# Side chains at the interface between a minibinder and a thioesterase-like domain

Target, a fluoroacetyl-CoA-specific thioesterase-like domain-containing protein: MRGKIEVGRTYQSQTRVEEWMTAEKAGNRGVDVLSTPMLLQLVEEAAMQCVAPLLDDGEITLGTHVDLTHLAATPVGLIVRTEVEVLKVEGRRVEYAFTAFDEREKIAEGTHERYVATREKFRERLEEKLG

Starting design, an 86-residue minibinder: GYEVILYVRTKKAADAIYEFFFEYQKEQGITIDYSAWTDPDAAKFSLDPDDDGLTKMIFEFDTEKQAEKFAKAVKAFAKKNGIKLQ

Co-folded model of the target and the binder:
């Protein structure tokens, strides 16, 4: 890594909920709000971006754990703000706390873990699995 | 896209700028791509007791005109409210 990942480092971003991000589009008919899988994607993207400036060019992060509570529904057209904070770093393991808010209230919270890997070693592991 | 980048040293300043930005975005009827990093380690070398670390706030616009308009508006807001930009 080109820099040290410090405990307390934060990242936040916002995303407007679009129709393709809904539970209906994920197969839950009549539920036209931000889906839990898509909310998780926003969290993973935020966690990835949080540490991306500190990674070497050949390094990536891979999600290894999620504990997510989806507290409230968010309709299409509202903006979701996602925030992550680095809680703990053990070697190449990085643990985050996260929260997400829509324009009215907190809609999600939990923890997430990512592993800092090299792109080459990850590719080699996949090739071994494919035989 | 066209970026406006602001640096602040307090959570209060970051929150105030975020609140200004959020209302600005609604008033202009545009979507602005927003992200921010806070590096708490930057406060370890500060003599200012209010320093919470360095927050880099990035606002990305579809056009240069939109970015320039926002930059003027947010700097005027900061000045009016005594918010110190780095």
């Amino acid at each position: 890594m080109r820099g040290k990942i410090e405990v307390g480092r934060t990242y936040q971003s916002q995303t407007r909920v679009e129709e393709w991000m809904t539970a209906e589009k994920a197969g839950n008919r009549g539920v036209d709000v931000l889906s839990t899988p898509m909310l998780l994607q926003l969290v993973e993207e935020a966690a990835m971006q949080c540490v991306a400036p500190l990674l070497d060019d050949g390094e990536i992060t891979l999600g290894t754990h999620v504990d997510l509570t989806h507290l409230a529904a968010t309709p299409v057209g509202l903006i979701v703000r996602t925030e992550v904070e680095v809680l703990k770093v053990e070697g190449r393991r990085v643990e985050y706390a996260f929260t997400a808010f829509d324009e009215r209230e907190k809609i999600a919270e939990g923890t997430h873990e990512r592993y800092v890997a090299t792109r080459e070693k990850f590719r080699e592991r996949l090739e071994e699995k494919l035989g | 896209g066209y970026e406006v980048i602001l640096y602040v040293r307090t959570k209060k300043a970051a929150d105030a700028i975020y609140e200004f930005f959020f209302e600005y975005q609604k008033e202009q009827g545009i979507t602005i791509d927003y992200s921010a990093w806070t590096d708490p380690d930057a406060a370890k070398f500060s003599l200012d007791p209010d320093d919470d670390g360095l927050t880099k706030m990035i606002f990305e616009f579809d056009t240069e005109k939109q970015a320039e308009k926002f930059a003027k508006a947010v700097k005027a807001f900061a000045k009016k409210n005594g918010i110190k930009l780095q």

The site centres on the target strand that runs from G8 to R16. The binder's second strand lies alongside it and pairs with it through backbone hydrogen bonds, while binder W37 reaches across to a target helix bearing Q49, C50 and P53. At one end of the paired strands, the binder's first helix meets target Q14, I79, R81 and E103. At the other, the start of its second helix meets target E6, G8 and R9.

All structures and outcomes described here come from computation, not from measurement. Each variant makes one substitution in the binder and is compared with the parent, meaning the best design up to that point.

## The helices and the strand between them

With F22->K, the variant ranks far lower than the starting design. F22, on the first helix, rests against target I79 and E103, whereas the lysine variant cannot be placed reliably on the target. Lysine might seem a good partner for a glutamate, but the result suggests that this spot needs a broad nonpolar face to cover the isoleucine.

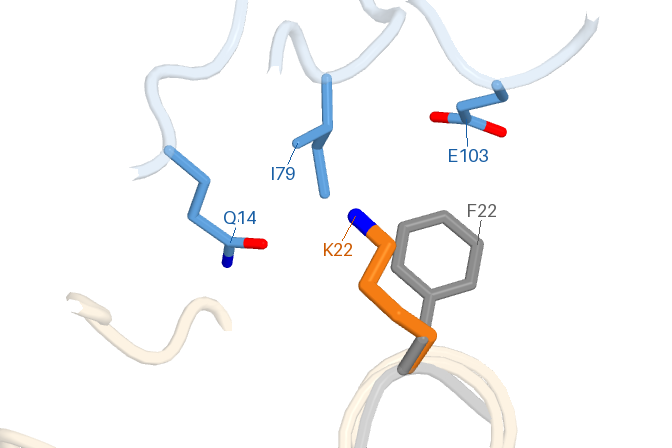
F22->K laid onto the parent's pose, with the old side chain in gray, the new one in orange and target Q14, I79 and E103 in blue. These views use one predicted model apiece and draw its polar contacts as dashes; a bond that most other predictions lack is treated as absent in the text.

D41->A improves the modelled interface, and this variant becomes the parent. The aspartate, on the second helix, sits against target E6, putting negative charges close together. Alanine still touches E6 but carries no charge, so relief of repulsion is the likely benefit. The gain comes even though binder Y34 loses its backbone hydrogen bond with target Q14.

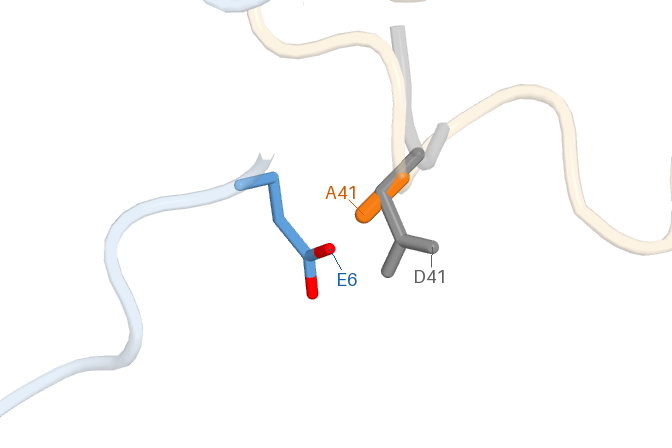
D41->A beside target E6.

A36->L ranks far lower than the new parent. Both residues pair through their backbone with target Q12, and leucine adds side-chain packing against it. The contacts show no loss that would explain the drop. One possibility is that a larger side chain is hard to accommodate where the strands run so close together.

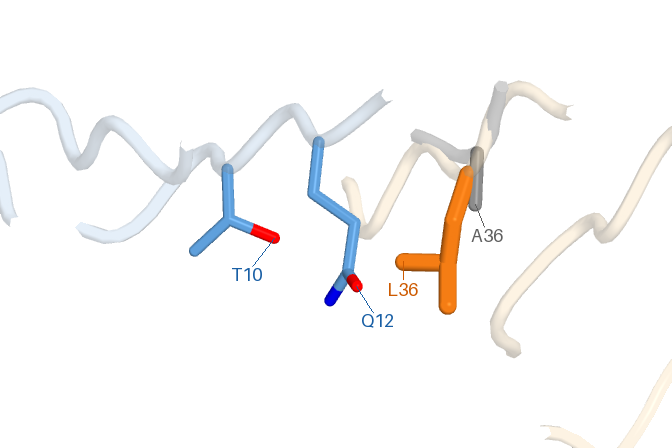
A36->L with target T10 and Q12.

The modelled interface deteriorates sharply with P40->H. In the parent, the proline at the start of the second helix nestles against target E6, G8 and R9. Histidine keeps only G8, and the return of the backbone bond between binder Y34 and target Q14 does not compensate. Proline's compact ring probably fits this surface better, and its restricted backbone may also help set the start of the helix.

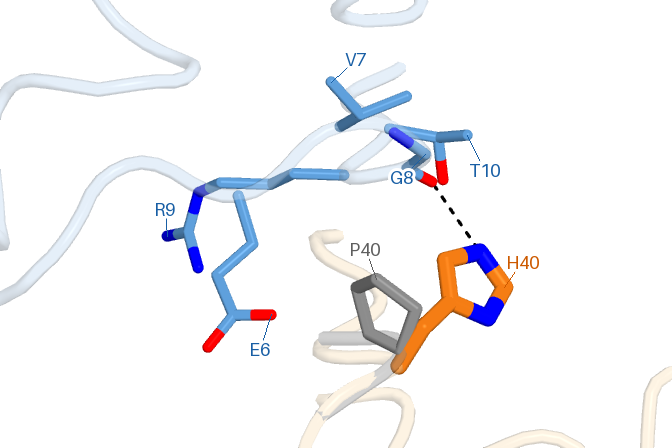
P40->H against the target segment from E6 to T10.

## The surface around target Q14

The F21->Y variant ranks far lower. F21, on the first helix, lies against target Q14, and with tyrosine there the prediction settles on no dependable binding arrangement. Since the side chains differ only by a hydroxyl, the position may lack room at the tip of the ring, or a partner for a polar group placed there.

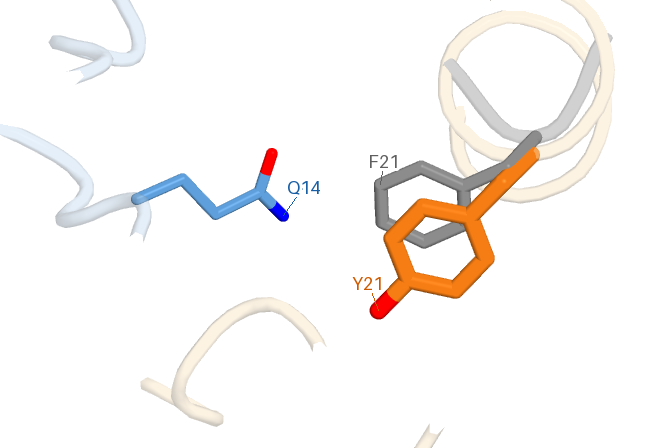
F21->Y superimposed on the parent's pose, next to target Q14.

Q25->N makes the modelled interface deteriorate severely. Q25, a turn further along the same helix, hydrogen bonds to target Q14, while the asparagine variant has no well-defined position on the target. Asparagine offers the same amide on a chain shorter by one carbon, which suggests that reach matters here as well as chemistry.

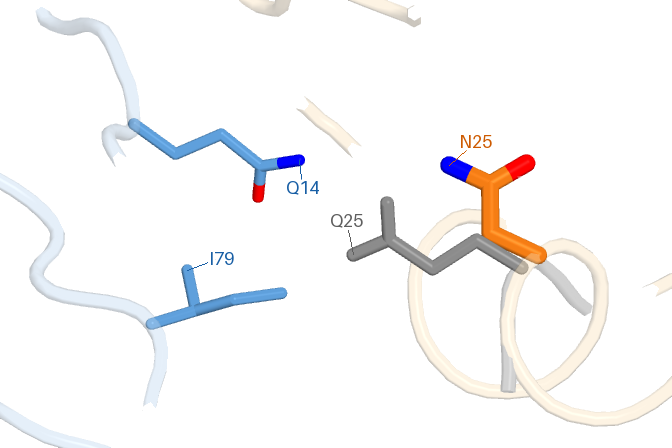
Q25->N laid onto the parent's pose, with target Q14 and I79.

I32->M leaves the ranking essentially unchanged, and the parent keeps isoleucine. This loop residue bonds to target Q14 through its backbone, which methionine does too, so the identity of the side chain plausibly matters little. Nearby, binder Y34 regains its backbone bond with target Q14, and binder T31 loses its hydrogen bond to target R16.

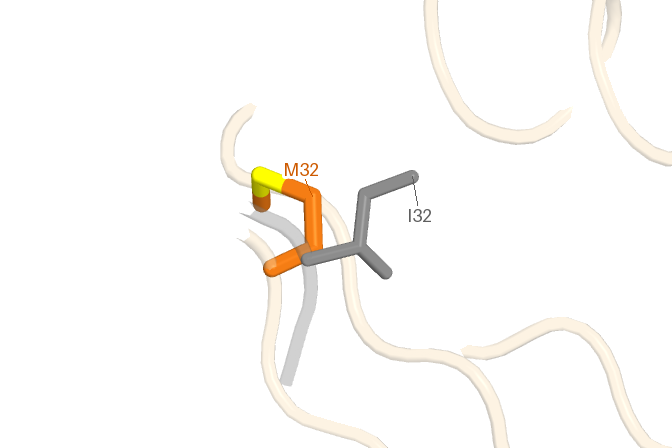
I32->M, with no target residue near enough to be drawn.

With Y34->H, the design ranks far below the parent. The tyrosine, on the second strand, hydrogen bonds to target Q12 and lies across Q12 and Q14. No trustworthy complex is predicted for the histidine variant. Although histidine is aromatic and can form hydrogen bonds, its smaller, more polar ring may cover this stretch of strand poorly.

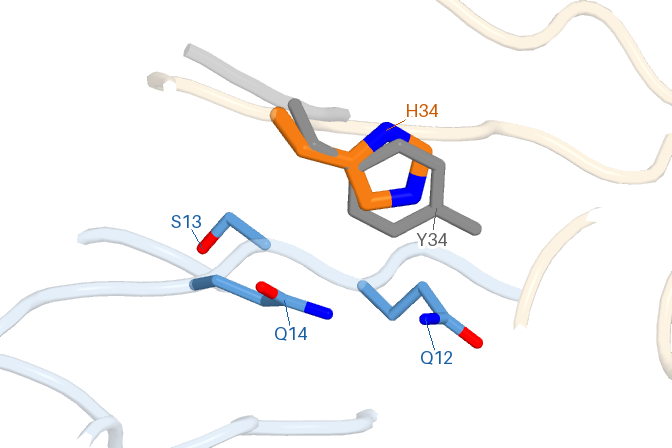
Y34->H alongside target Q12, S13 and Q14.

D15->N ranks about level with the parent and is not carried forward. Neither residue makes lasting contact with the target from this position on the first helix, although the backbone bond between binder Y34 and target Q14 reappears. Removing a negative charge seems to matter little here, in contrast to binder position 41, where the charge faces a target glutamate.

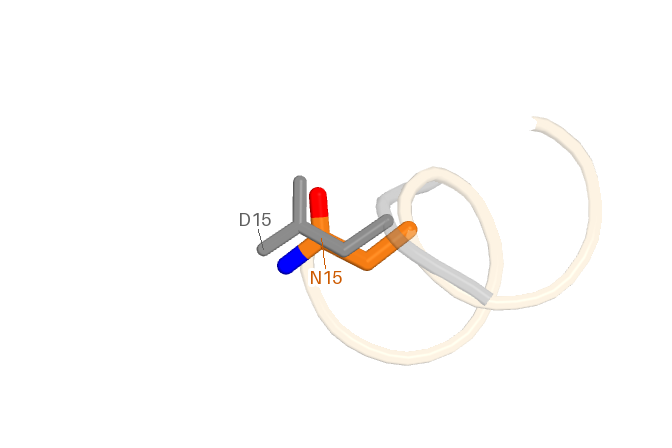
D15->N, with no target residue close enough to show.

Y34->L causes a large deterioration in the modelled interface. Leucine can supply neither the hydroxyl that bonds to target Q12 nor the flat ring that lies over Q12 and Q14, and the variant's placement on the target is uncertain. Because ring and hydroxyl are removed together, this substitution cannot show which matters more.

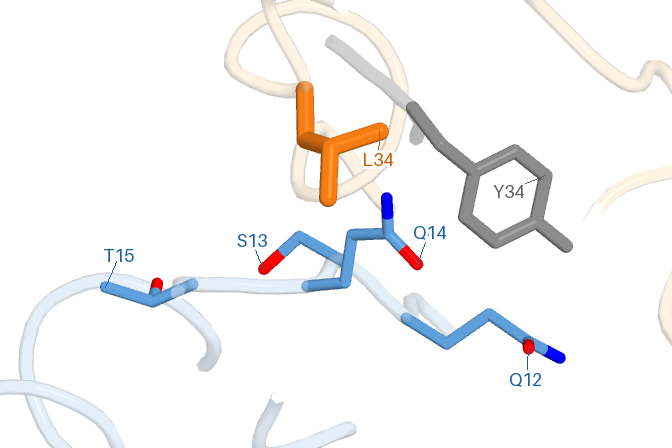
Y34->L overlaid on the parent's pose, with target Q12, S13, Q14 and T15.

## The middle of the paired strands and the adjoining helix

S35->Q ranks higher and joins A41 in the parent. Serine already touches target Y11; glutamine keeps that packing and adds a hydrogen bond to the same residue. Its longer side chain probably lets it lie along the tyrosine while bringing a polar group within bonding distance.

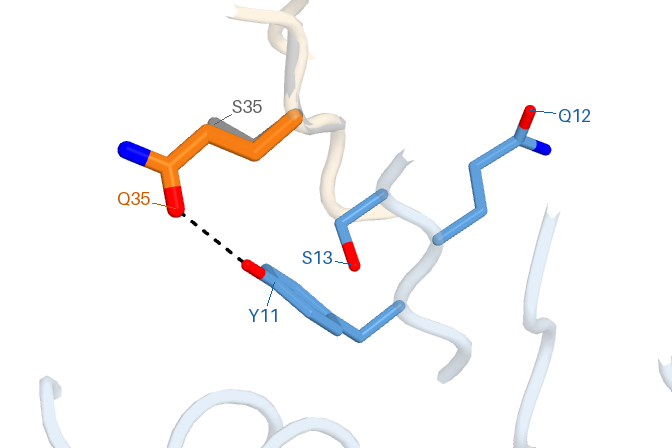
S35->Q with target Y11, Q12 and S13.

The modelled interface deteriorates with A36->D. Aspartate preserves the backbone pairing with target Q12, and its side chain both touches and hydrogen bonds to that residue. Meanwhile, binder Y34 loses its own hydrogen bond to target Q12 and its packing against target S13, so the new contacts appear to come at a neighbour's expense. Taken with the leucine variant, this suggests that position 36 is best kept small, whether the alternative is charged or nonpolar.

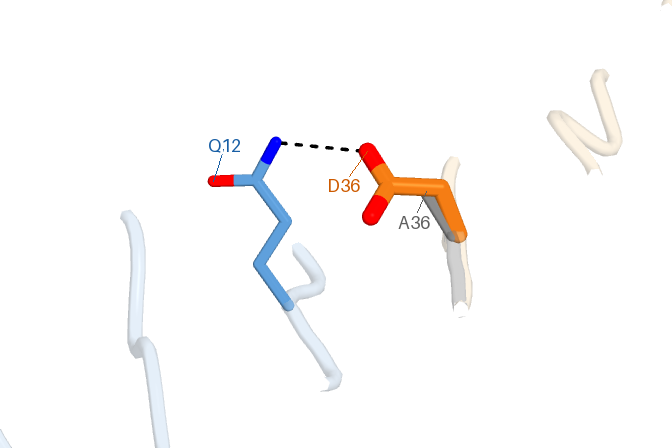
A36->D next to target Q12.

With F21->M, the modelled interface improves, and the substitution is carried forward with Q35 and A41. Methionine lies against target Q14 as phenylalanine does, and binder Y18 now forms a hydrogen bond to that same glutamine. A flexible nonpolar chain may let the residues around it settle more favorably than a rigid ring allows. That reading also fits the poor result for the bulkier tyrosine.

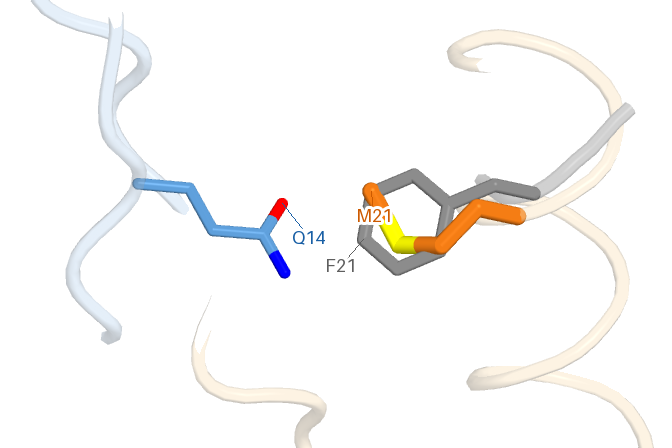
F21->M beside target Q14.

Y34->L, now made in the parent carrying M21 and Q35, ranks lower. Leucine stays in touch with target Q14 but gives up the hydrogen bond to target Q12 and the packing against S13. The effects extend to the first helix, where binder Y18 loses its bond to target Q14 and binder F22 comes away from target I79. The penalty is milder than in the earlier parent, but both results suggest that a branched aliphatic chain is a poor stand-in for the ring.

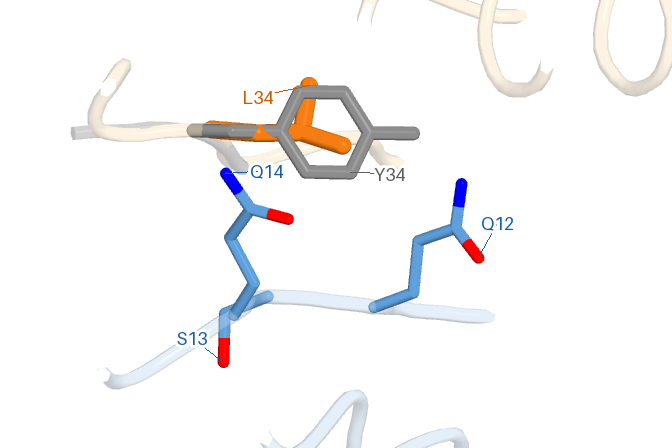
Y34->L with target Q12, S13 and Q14.

## Along the second strand and the loop before it

T38->H makes no appreciable difference to the ranking, so threonine stays. T38 hydrogen bonds to target T10 through both its backbone and its side chain, and histidine retains only the backbone pairing. The side-chain bond therefore looks dispensable as long as the strands remain paired.

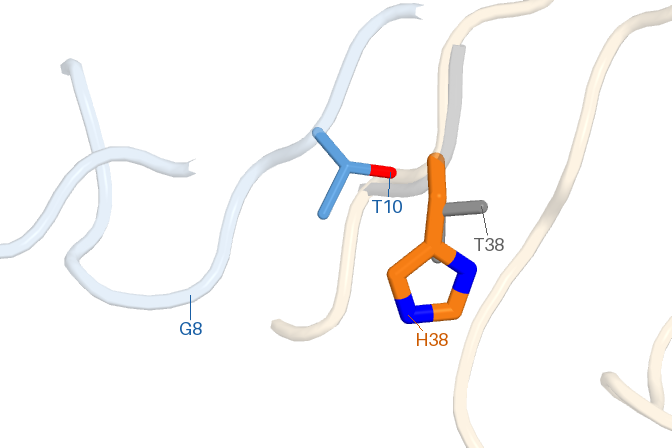
T38->H near target G8 and T10.

The Y34->F variant ranks about the same as the parent, which keeps its tyrosine. Phenylalanine cannot hydrogen bond to target Q12, but it packs against that residue and maintains the contacts with target S13 and Q14. Set beside histidine and leucine, it points to the six-membered aromatic ring as the important feature, with the hydroxyl adding little.

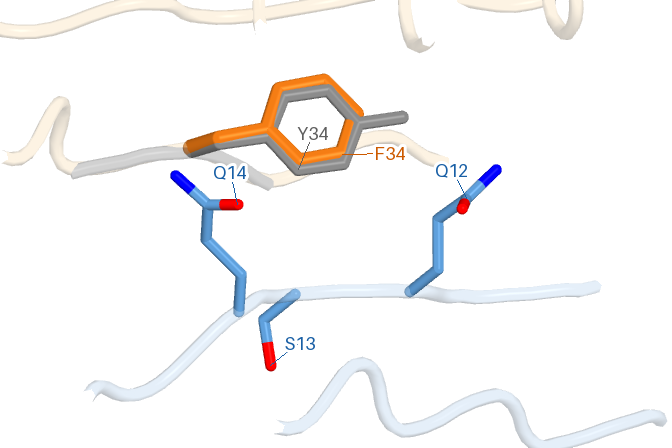
Y34->F alongside target Q12, S13 and Q14.

With I30->Q, the modelled interface holds steady, and the substitution is not adopted. The isoleucine, in the loop after the first helix, only grazes target R16, and glutamine finds no consistent partner on the target. There is apparently little here for a polar replacement to disturb.

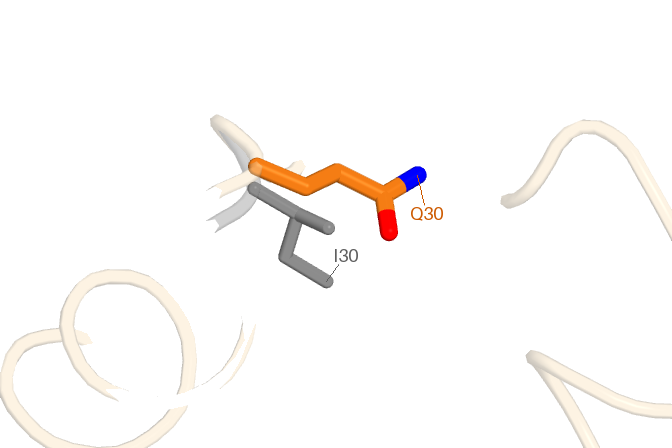
I30->Q, with no target residue within drawing range.

D39->L ranks lower than the parent. The aspartate, at the end of the second strand, makes only glancing contact with target E6 and R9, and leucine just brushes R9. Binder A41 loses its packing against target E6, while binder W37 gains a hydrogen bond to the backbone of target C50. These shifts do not clearly explain the outcome. Aspartate often stabilizes the beginning of a helix, so a role in positioning the binder's second helix is possible.

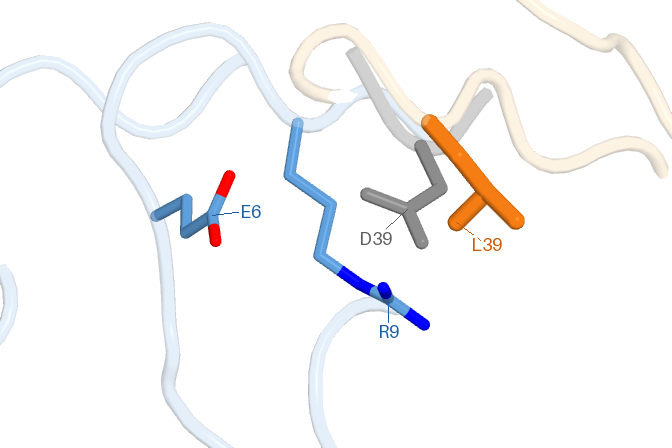
D39->L with target E6 and R9.

## The whole interface

The best design overall carries D41->A, S35->Q and F21->M. It ranks far higher than the starting design, and its interface is predicted with confidence.

Its sequence: GYEVILYVRTKKAADAIYEFMFEYQKEQGITIDYQAWTDPAAAKFSLDPDDDGLTKMIFEFDTEKQAEKFAKAVKAFAKKNGIKLQ

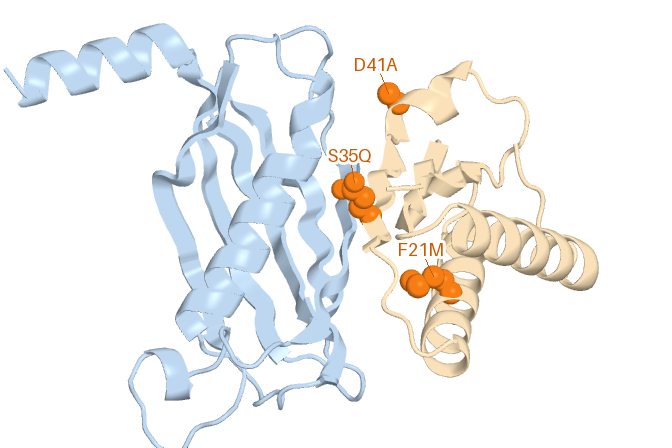
The whole final complex, with the target in pale blue, the binder in pale orange and the side chains that differ from the start as orange spheres.

The predictions favor a binder whose second strand pairs with the target through the backbone, with binder A36 opposite target Q12 and binder T38 opposite target T10. Along that strand, position 34 does best with tyrosine or phenylalanine lying over the target's Q12 to Q14 stretch. Position 35 benefits from a glutamine that can bond to target Y11, and position 36 suits a small residue, while position 38 accepts histidine as readily as threonine. Binder W37 packs against target Y11, C50 and P53 and bonds to the backbone of target Q49, though no variant tests its contribution.

On the first helix, the favored arrangement surrounds target Q14 with a flexible nonpolar methionine at position 21, a full-length glutamine at position 25 and a hydrogen bond from Y18. Beside them, phenylalanine at position 22 covers target I79 and E103. At the other end of the site, the predictions prefer aspartate at binder position 39, a compact proline at 40 and an uncharged alanine at 41. Binder positions 15, 30 and 32, whose side chains have little or no contact with the target, tolerate the substitutions tried without gaining from them.

For predicted binding, the things to avoid are a negative charge at binder position 41, lysine at 22, tyrosine at 21, a shortened side chain at 25, histidine or leucine at 34, leucine at 39, and added bulk at 36 or 40. An extra side-chain contact is no guarantee of a gain: the predictions favor the new hydrogen bond at position 35, where neighbouring contacts survive, but not the one at position 36, where binder Y34 loses some of its own.